Mutations in a nanobody modelled against an anti-sigma factor antagonist

The starting design was a 122-residue nanobody, modelled against an anti-sigma factor antagonist (possibly one domain of it) from an unclassified member of the Spirochaetota. All structures and binding changes were computed, with no laboratory measurement.

Target sequence: MEKITIQKAKNLIEIHINGNLNIHSIDLLENKFRDVLSESGLTNTIIVNCEKLDSIDSSGLGMLISLSKQTEKKEIDFYLYGLSRKISALFDISNLDKYFKIISEEEYRSLKE

Starting nanobody: QVQLQESGGGLVQAGGSLRLSCAASGNTSGLSNKGWYRQAPGKEREFVAGIYSNGNTDYADSVKGRFTISRDNAKNTVYLQMNSLKPEDTAVYYCAVEQRPSSGVTLPKMYWGQGTQVTVSS

Predicted starting complex, target first:
């Protein structure tokens, strides 16, 4: 299974993070994301699907913050989806649940329709 | 519910200029990013230029330095100034406008104009 996979549909791009996001894997994510942002167009919505994200460290958190800031230049909506209970608790303690737009299963399904 | 009307297309000699306009009407609340696409016969529609709600702009590589996008928010109008036109710029040009809903997590809705023909003769 690839660690980072991309699915595209119309104005929506979904990035799946599989496994660990840490100092050893953040460069792959950044490179894939750079390819996504190089595409021209008016509107893109990006969902980072974390359903298979097993662990994340401070380097991984920093990378997600950096990616979110990059989307602001093109006014791309940046959503996180599918955080495990363990990782959600980490986000809550770090106040990152207030920084990121973390979407519910209902919201995720609505975007994918 | 948003209607877009393009104007300003036509026939022009290579090296010439045209200015396209696109006026939005109807339910214009929540309009945000605006832009221009083009489609030549037998080709896929391609992005030309965009202006985001924050004022940033983006251009296709093929038109950088020759085309300028601008807007008048009071008139709900977006413009494309096209200079140094080439035969390769011949296409139907479409205005596109994004409308965001006032609340919720939803995809922005895209509206398209009917298109205006630009023909650049050699």
């Amino acid at each position: 299974m690839e660690k980072i996979t991309i699915q595209k549909a119309k104005n929506l791009i979904e990035i799946h993070i599989n496994g660990n996001l840490n100092i050893h894997s953040i460069d792959l994510l950044e490179n894939k994301f750079r390819d996504v942002l190089s595409e021209s167009g008016l509107t893109n919505t990006i969902i980072v699907n974390c359903e298979k994200l097993d662990s994340i460290d401070s380097s991984g958190l920093g990378m997600l913050i950096s990616l979110s800031k990059q989307t602001e230049k093109k006014e791309i909506d940046f959503y996180l989806y599918g955080l495990s209970r363990k990782i959600s608790a980490l986000f809550d303690i770090s106040n990152l649940d207030k920084y990121f737009k973390i979407i519910s299963e209902e919201e995720y399904r609505s975007l994918k329709e | 519910q948003v209607q877009l009307q393009e104007s300003g297309g036509g026939l022009v000699q290579a090296g010439g200029s045209l200015r396209l306009s696109c006026a939005a009407s109807g339910n214009t609340s929540g309009l945000s990013n605006k832009g221009w696409y083009r489609q030549a016969p037998g080709k896929e529609r391609e992005f030309v230029a965009g202006i985001y709600s924050n004022g940033n702009t983006d251009y296709a590589d093929s038109v950088k330095g020759r085309f300028t996008i601008s807007r008048d928010n009071a008139k709900n109008t977006v413009y494309l100034q096209m200079n140094s036109l080439k035969p390769e710029d011949t296409a139907v040009y479409y205005c596109a406008v994004e409308q965001r809903p006032s609340s919720g997590v939803t995809l922005p809705k895209m509206y398209w104009g009917q298109g205006t023909q630009v023909t650049v003769s050699s």

Numbering is sequential along each chain rather than by antibody convention. The nanobody's framework residues Tyr37 and Phe47 lay against the target's Gly41–Leu42 loop. CDR2 met target Lys73, Lys74 and Glu75, where a helix ends, while CDR3 reached the strand bearing Asp77 and Tyr79 and the helix bearing Leu111. Each variant was made from the reference, the best design up to that point. All mutations were in the nanobody.

(1) Asn56 to Gln with Pro108 to Ala gave a likely poorer binder than the starting design. Asn56 in CDR2 had hydrogen-bonded to the backbone of target Lys73, and Pro108 in CDR3 had grazed target Thr45 and Asp77. The variant could not be placed reliably, so its new contacts were unknown.

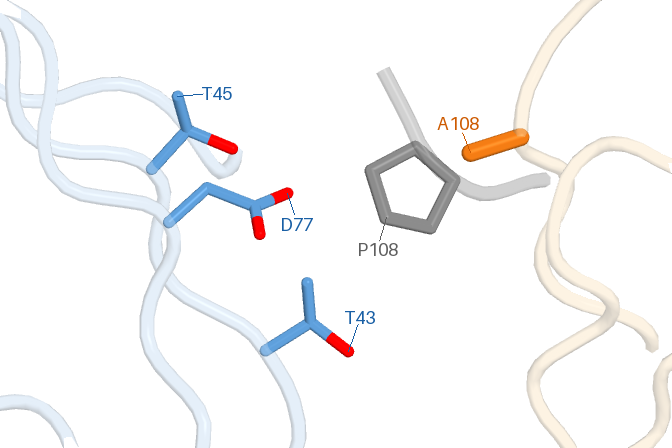
Pro108 to Ala, overlaid on the earlier pose near target Thr43, Thr45 and Asp77, with the old side chain gray, the new one orange and target residues blue. In every panel, a dashed line is a polar contact in that particular model; the discussion ignores those that don't recur across predictions.

(2) Once Asn56 to Ser and Leu107 to Phe were in the sequence, predicted affinity was lower. Leu107 in CDR3 had rested on target Thr45 and Leu111, where a rigid ring may have fitted less well. Without a dependable pose, this could not be separated from the shortening of residue 56.

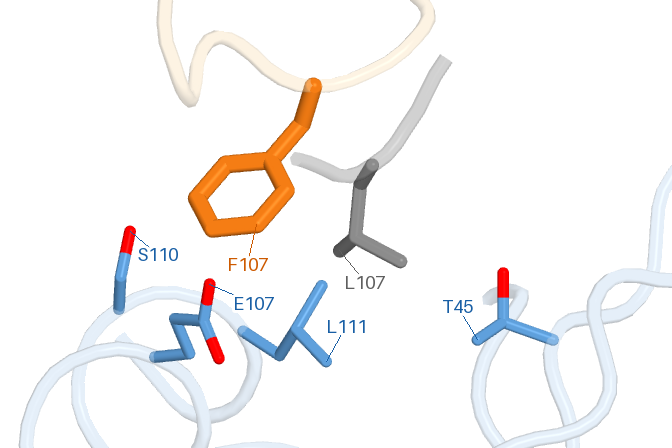
Leu107 to Phe, overlaid on the earlier pose near target Thr45, Glu107 and Leu111.

(3) In the variant with Asn33 to Arg and Arg100 to Leu, modelled recognition of the target was poorer. Asn33 in CDR1 had only skirted target Leu42, Lys74 and Glu75. Arg100 in CDR3 had bonded to the Glu75 backbone and formed a salt bridge with target Asp77, neither of which a leucine side chain can do. That loss may have contributed, although the variant's position was unresolved.

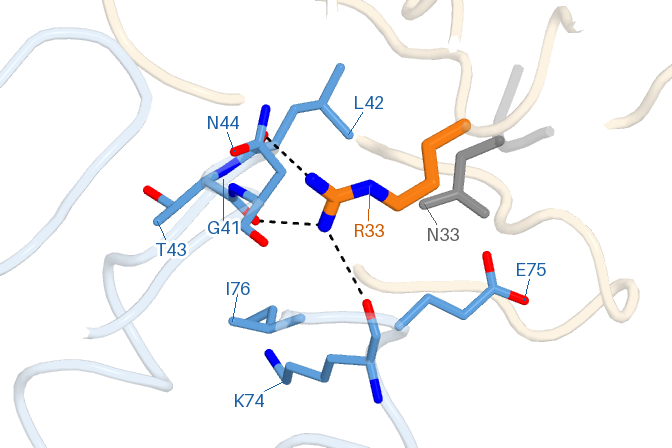
Asn33 to Arg beside target Leu42, Lys74 and Glu75.

(4) With Asn56 to Asp and Glu98 to Gln, the nanobody was expected to bind more avidly. Asp56 packed against target Lys74 instead of bonding to the Lys73 backbone, bringing a negative charge near the lysines. In CDR3, Glu98 had brushed target Thr43, whereas neutral Gln98 lay against Asn44. Nanobody Asn33 also gained a hydrogen bond to the Lys74 backbone. Either mutation could have helped, and both were carried into the new reference.

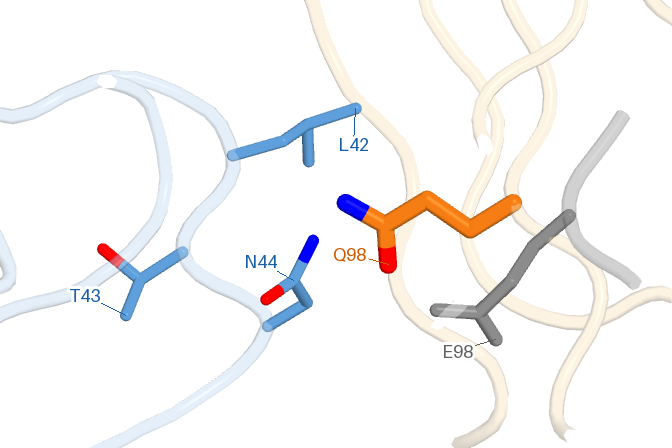
Glu98 to Gln beside target Leu42, Thr43 and Asn44.

(5) The variant combining Gly35 to Ala and Ser53 to Glu was computed to be much the weaker binder. Gly35 in CDR1 had lightly touched target Leu42, and Ser53 in CDR2 had packed on target Glu75. No trustworthy pose emerged, but crowding at Leu42 and repulsion between the glutamates were both plausible.

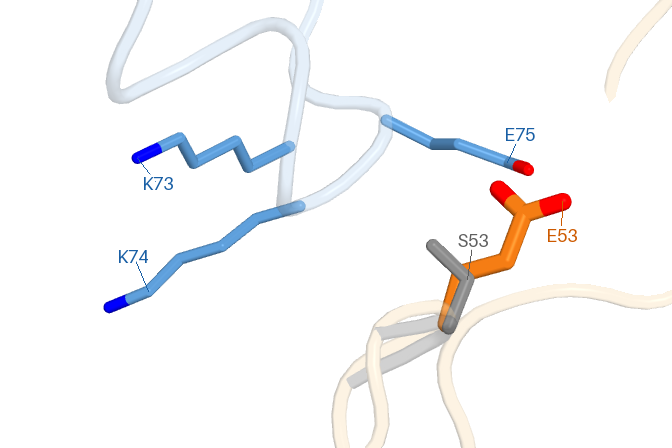
Ser53 to Glu, overlaid on the earlier pose near target Lys73, Lys74 and Glu75.

(6) The predicted consequence of Asn33 to Tyr and Tyr52 to His was greatly weakened binding. Tyr52 in CDR2 had hydrogen-bonded to the backbone of target Gly41 and Thr43 while packing on Leu42, Lys74 and Ile76. Histidine may have been too short to bridge both loops, and tyrosine too bulky to reproduce Asn33's bond to Lys74. The variant's own placement was uncertain.

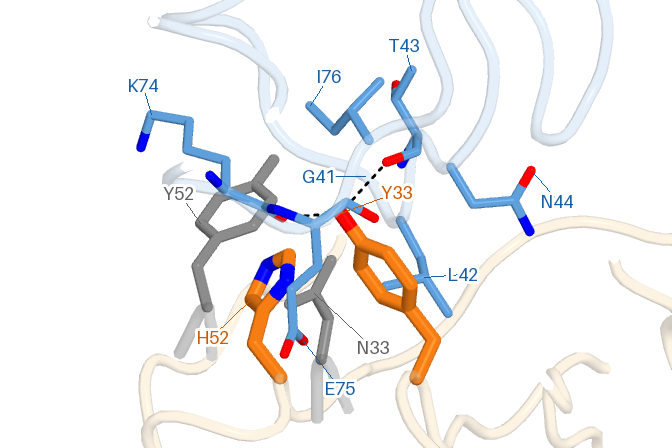
Tyr52 to His and Asn33 to Tyr among target Gly41 to Asn44 and Lys74 to Ile76.

(7) Asp58 to Tyr gave a likely far better binder than the reference. This CDR2 aspartate had by then only slight contact with target Leu37 and Ser38. Tyrosine packed on target Ser38 and Gly41 and hydrogen-bonded to the Gly41 backbone, while nanobody Tyr37 and Gln98 settled against Leu42. The ring probably covered an uncharged surface that aspartate used poorly, outweighing some lost contacts at Lys74. The variant became the reference.

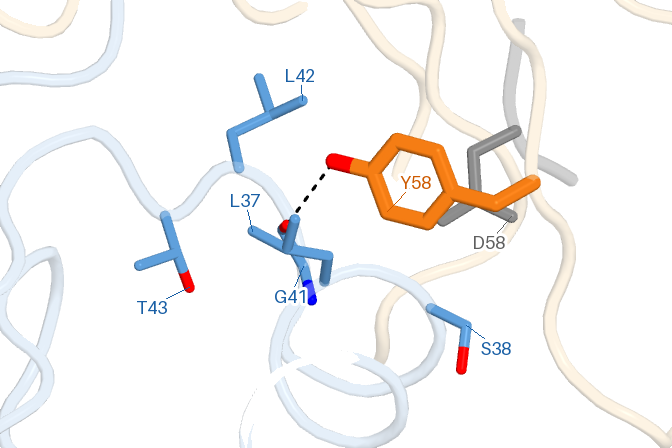
Asp58 to Tyr beside target Leu37, Ser38 and Gly41.

(8) After Leu107 to Arg and Pro108 to Arg, computed affinity was higher. Where leucine had packed on target Thr45 and Leu111, Arg107 packed on Leu12 and Leu111 and bonded to the backbone of Lys10 and Leu111. Arg108 kept proline's contact with target Asn44, adding a hydrogen bond through its own backbone and a salt bridge to Asp77. Arginine's long stem and charged tip seemed to suit this mixed surface. Both mutations were retained, their separate shares unknown.

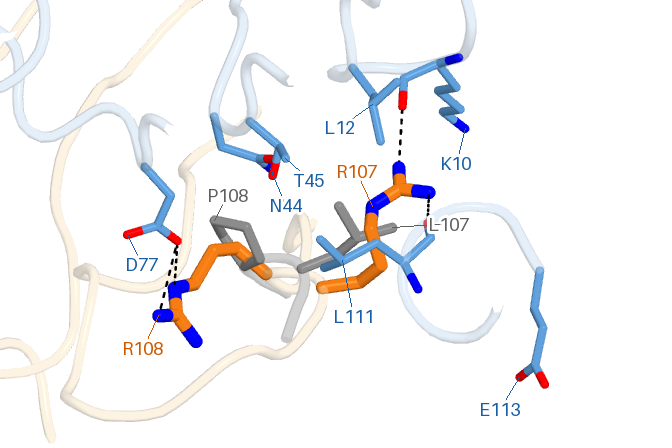
Leu107 to Arg and Pro108 to Arg near target Lys10, Leu12, Asn44, Asp77 and Leu111.

(9) With Asp56 to Asn and Arg108 to Pro, predicted recognition was far poorer. These reversions removed two salt bridges, from Asp56 to target Lys74 and from Arg108 to target Asp77. Asn56 merely grazed Lys73, and Pro108 still lay on Asn44 but no longer hydrogen-bonded to it. This suggested that at least one of the two charged residues mattered.

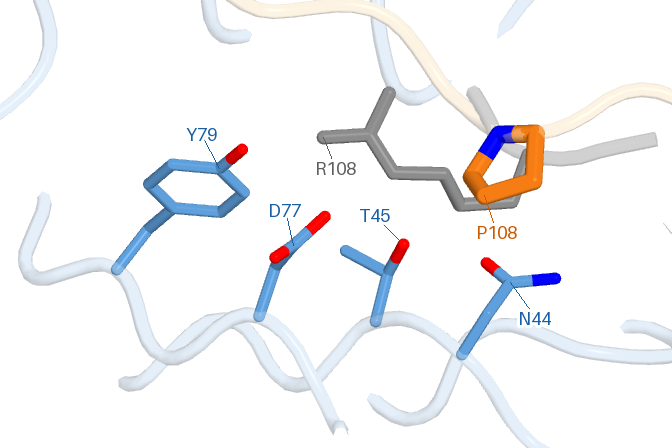
Arg108 to Pro beside target Asn44, Thr45 and Asp77.

(10) With Ser32 to Asp and Ala96 to Arg, the nanobody was expected to bind much less avidly. Ser32 in CDR1 had hydrogen-bonded to target Glu75, whereas aspartate put a like charge beside it. At the base of CDR3, Ala96 had brushed target Leu42, and Arg96 only brushed Gly41. The pose shifted, and nanobody Tyr37 and Tyr52 lost contacts with Leu42. Repulsion, added bulk or both may have been responsible.

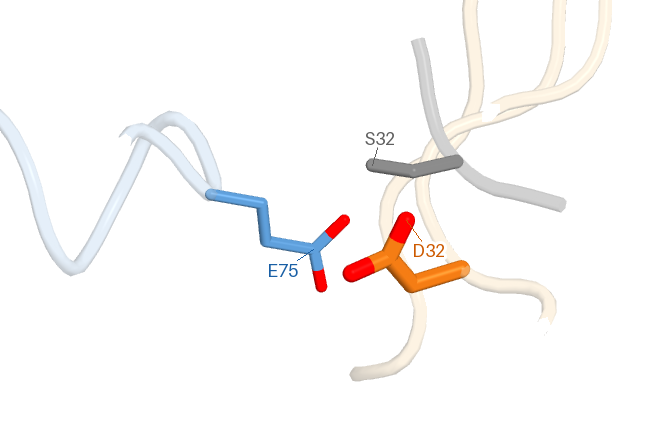
Ser32 to Asp beside target Glu75.

(11) The Ala96 to Asn variant was modelled as the weaker binder. Both side chains made only marginal contact with target Leu42. Nanobody Pro101 left target Glu75, but new hydrogen bonds appeared elsewhere, so the contacts did not explain the decline.

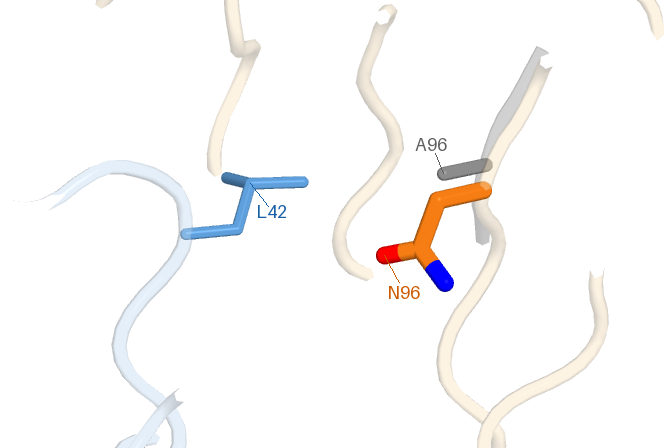
Ala96 to Asn beside target Leu42.

(12) The computed effect of Arg100 to Tyr and Gly104 to Asp was weakened binding. Arg100, by then salt-bridged to target Glu75, gave way to a tyrosine hydrogen-bonded to target Asp77. Gly104 in CDR3 had skimmed target Tyr79, whereas Asp104 found no lasting partner, and neighbouring Val105 lost its packing on target Tyr79 and Ile103. Both the lost positive charge and a disturbed loop were possible causes.

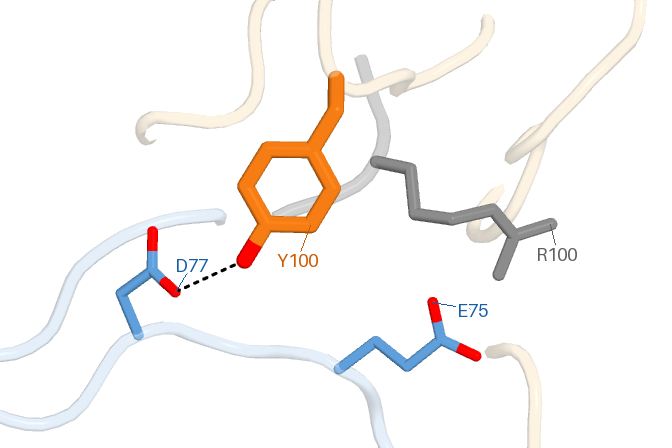
Arg100 to Tyr near target Glu75 and Asp77.

(13) Thr106 to Gly gave a likely far poorer binder than the reference. Either residue at this CDR3 position only grazed target Asp77, Tyr79 and Leu111, so local contacts offered no explanation. Glycine may have loosened the loop and altered the overall fit, since nanobody Tyr52 and Ser53 lost hydrogen bonds to the target backbone.

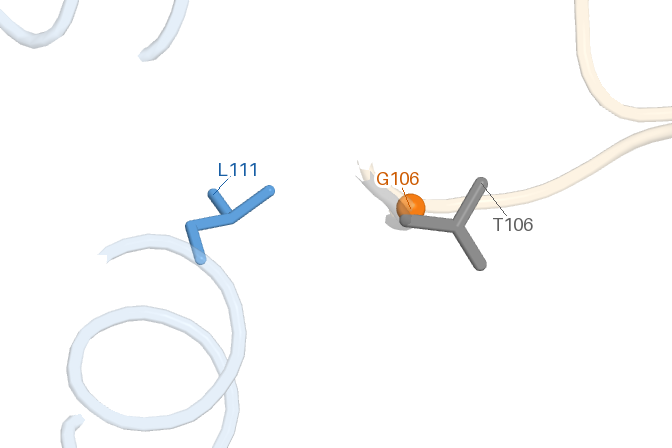
Thr106 to Gly near target Leu111.

(14) Once Ser29 to Phe and Ser32 to Thr were introduced into CDR1, predicted affinity rose. Residue 29 had no persistent target contact before or after. Thr32 kept serine's hydrogen bond to target Glu75 and added packing, presumably through its methyl group. Nanobody Asn54 and Arg108 also gained bonds to the target backbone. Although only Thr32 contacted the target, an indirect role for Phe29 remained possible, and both entered the reference.

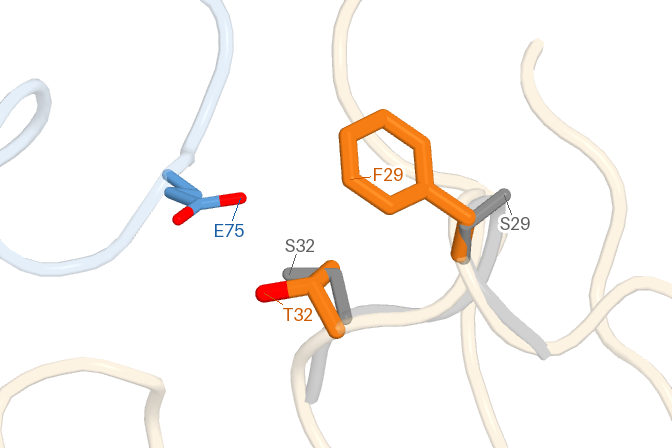
Ser32 to Thr and Ser29 to Phe, shown with target Glu75.

(15) In the Gly35 to Gln variant, modelled recognition was much poorer. Glutamine packed on target Leu42, which glycine had scarcely reached, and bonded to its backbone. However, nanobody Tyr37 lost its own bond to that backbone, and Tyr58 lost one to target Lys74. Together with variant 5, this suggested that a side chain here interfered with the seating of Leu42.

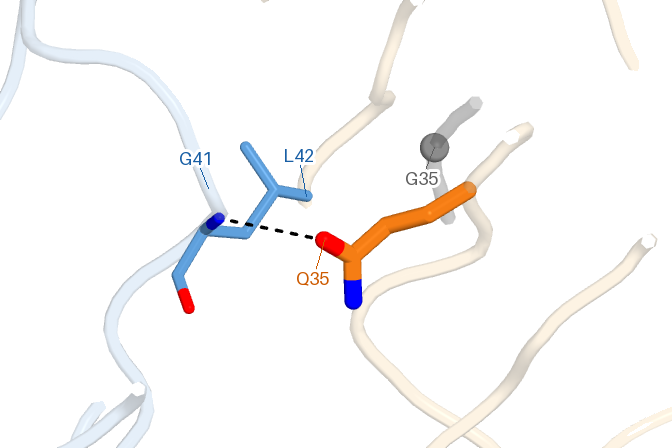
Gly35 to Gln beside target Gly41 and Leu42.

(16) With Ser53 to Asn and Ser103 to Asp, the nanobody was predicted to bind far less avidly. Ser53 had hydrogen-bonded to the backbone of target Lys73 and Lys74, but asparagine kept only the packing on Glu75, perhaps being too large for the site. In CDR3, Ser103 had brushed target Lys101, whereas Asp103 made no stable contact despite its complementary charge. Nanobody Val105 also lost its contact with target Tyr79. Neither mutation was tested alone.

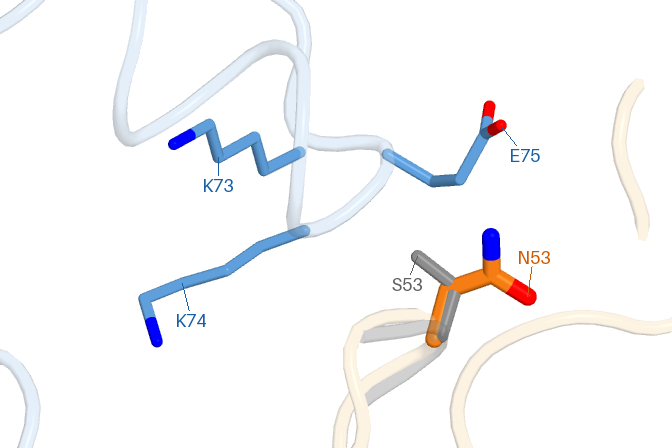
Ser53 to Asn beside target Lys73, Lys74 and Glu75.

Variant 14 was the best design overall, with a confidently modelled interface and predicted binding far better than that of the starting design. It carried Ser29 to Phe, Ser32 to Thr, Asn56 to Asp, Asp58 to Tyr, Glu98 to Gln, Leu107 to Arg and Pro108 to Arg.

Final nanobody: QVQLQESGGGLVQAGGSLRLSCAASGNTFGLTNKGWYRQAPGKEREFVAGIYSNGDTYYADSVKGRFTISRDNAKNTVYLQMNSLKPEDTAVYYCAVQQRPSSGVTRRKMYWGQGTQVTVSS

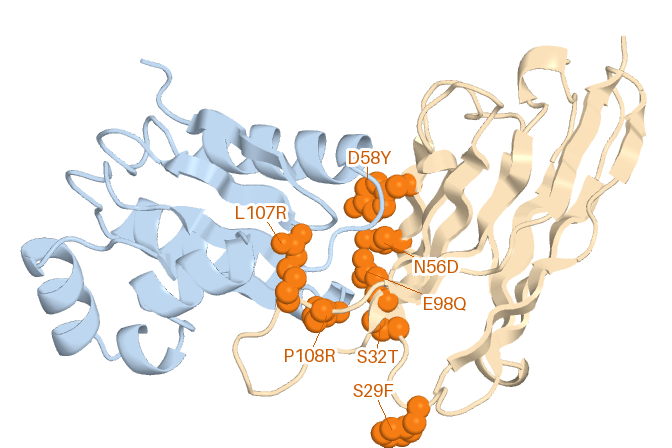
The final complex, with the target pale blue, the nanobody pale orange and the side chains differing from the start as orange spheres.

The predictions favored aromatic side chains along the target's Leu37–Thr43 stretch, supplied by nanobody Tyr37, Phe47, Tyr52 and Tyr58, the last being the only improvement traced to a single mutation. Around target Lys73–Asp77, they favored small polar residues (Thr32, Asn33, Ser53 and Asn54) and complementary charges, with Asp56 facing Lys74, Arg100 facing Glu75 and Arg108 facing Asp77. Elsewhere in CDR3, the preferred design placed neutral Gln98 on target Asn44, hydrophobic Val105 on Tyr79 and Ile103, and long Arg107 against Leu12 and nearby backbone. Single mutations argued against glutamine at nanobody position 35, asparagine at 96 and glycine at 106. Paired mutations argued, less conclusively, against acidic residues facing target Glu75, larger residues at nanobody positions 33 and 53, and aspartate at 103 or 104.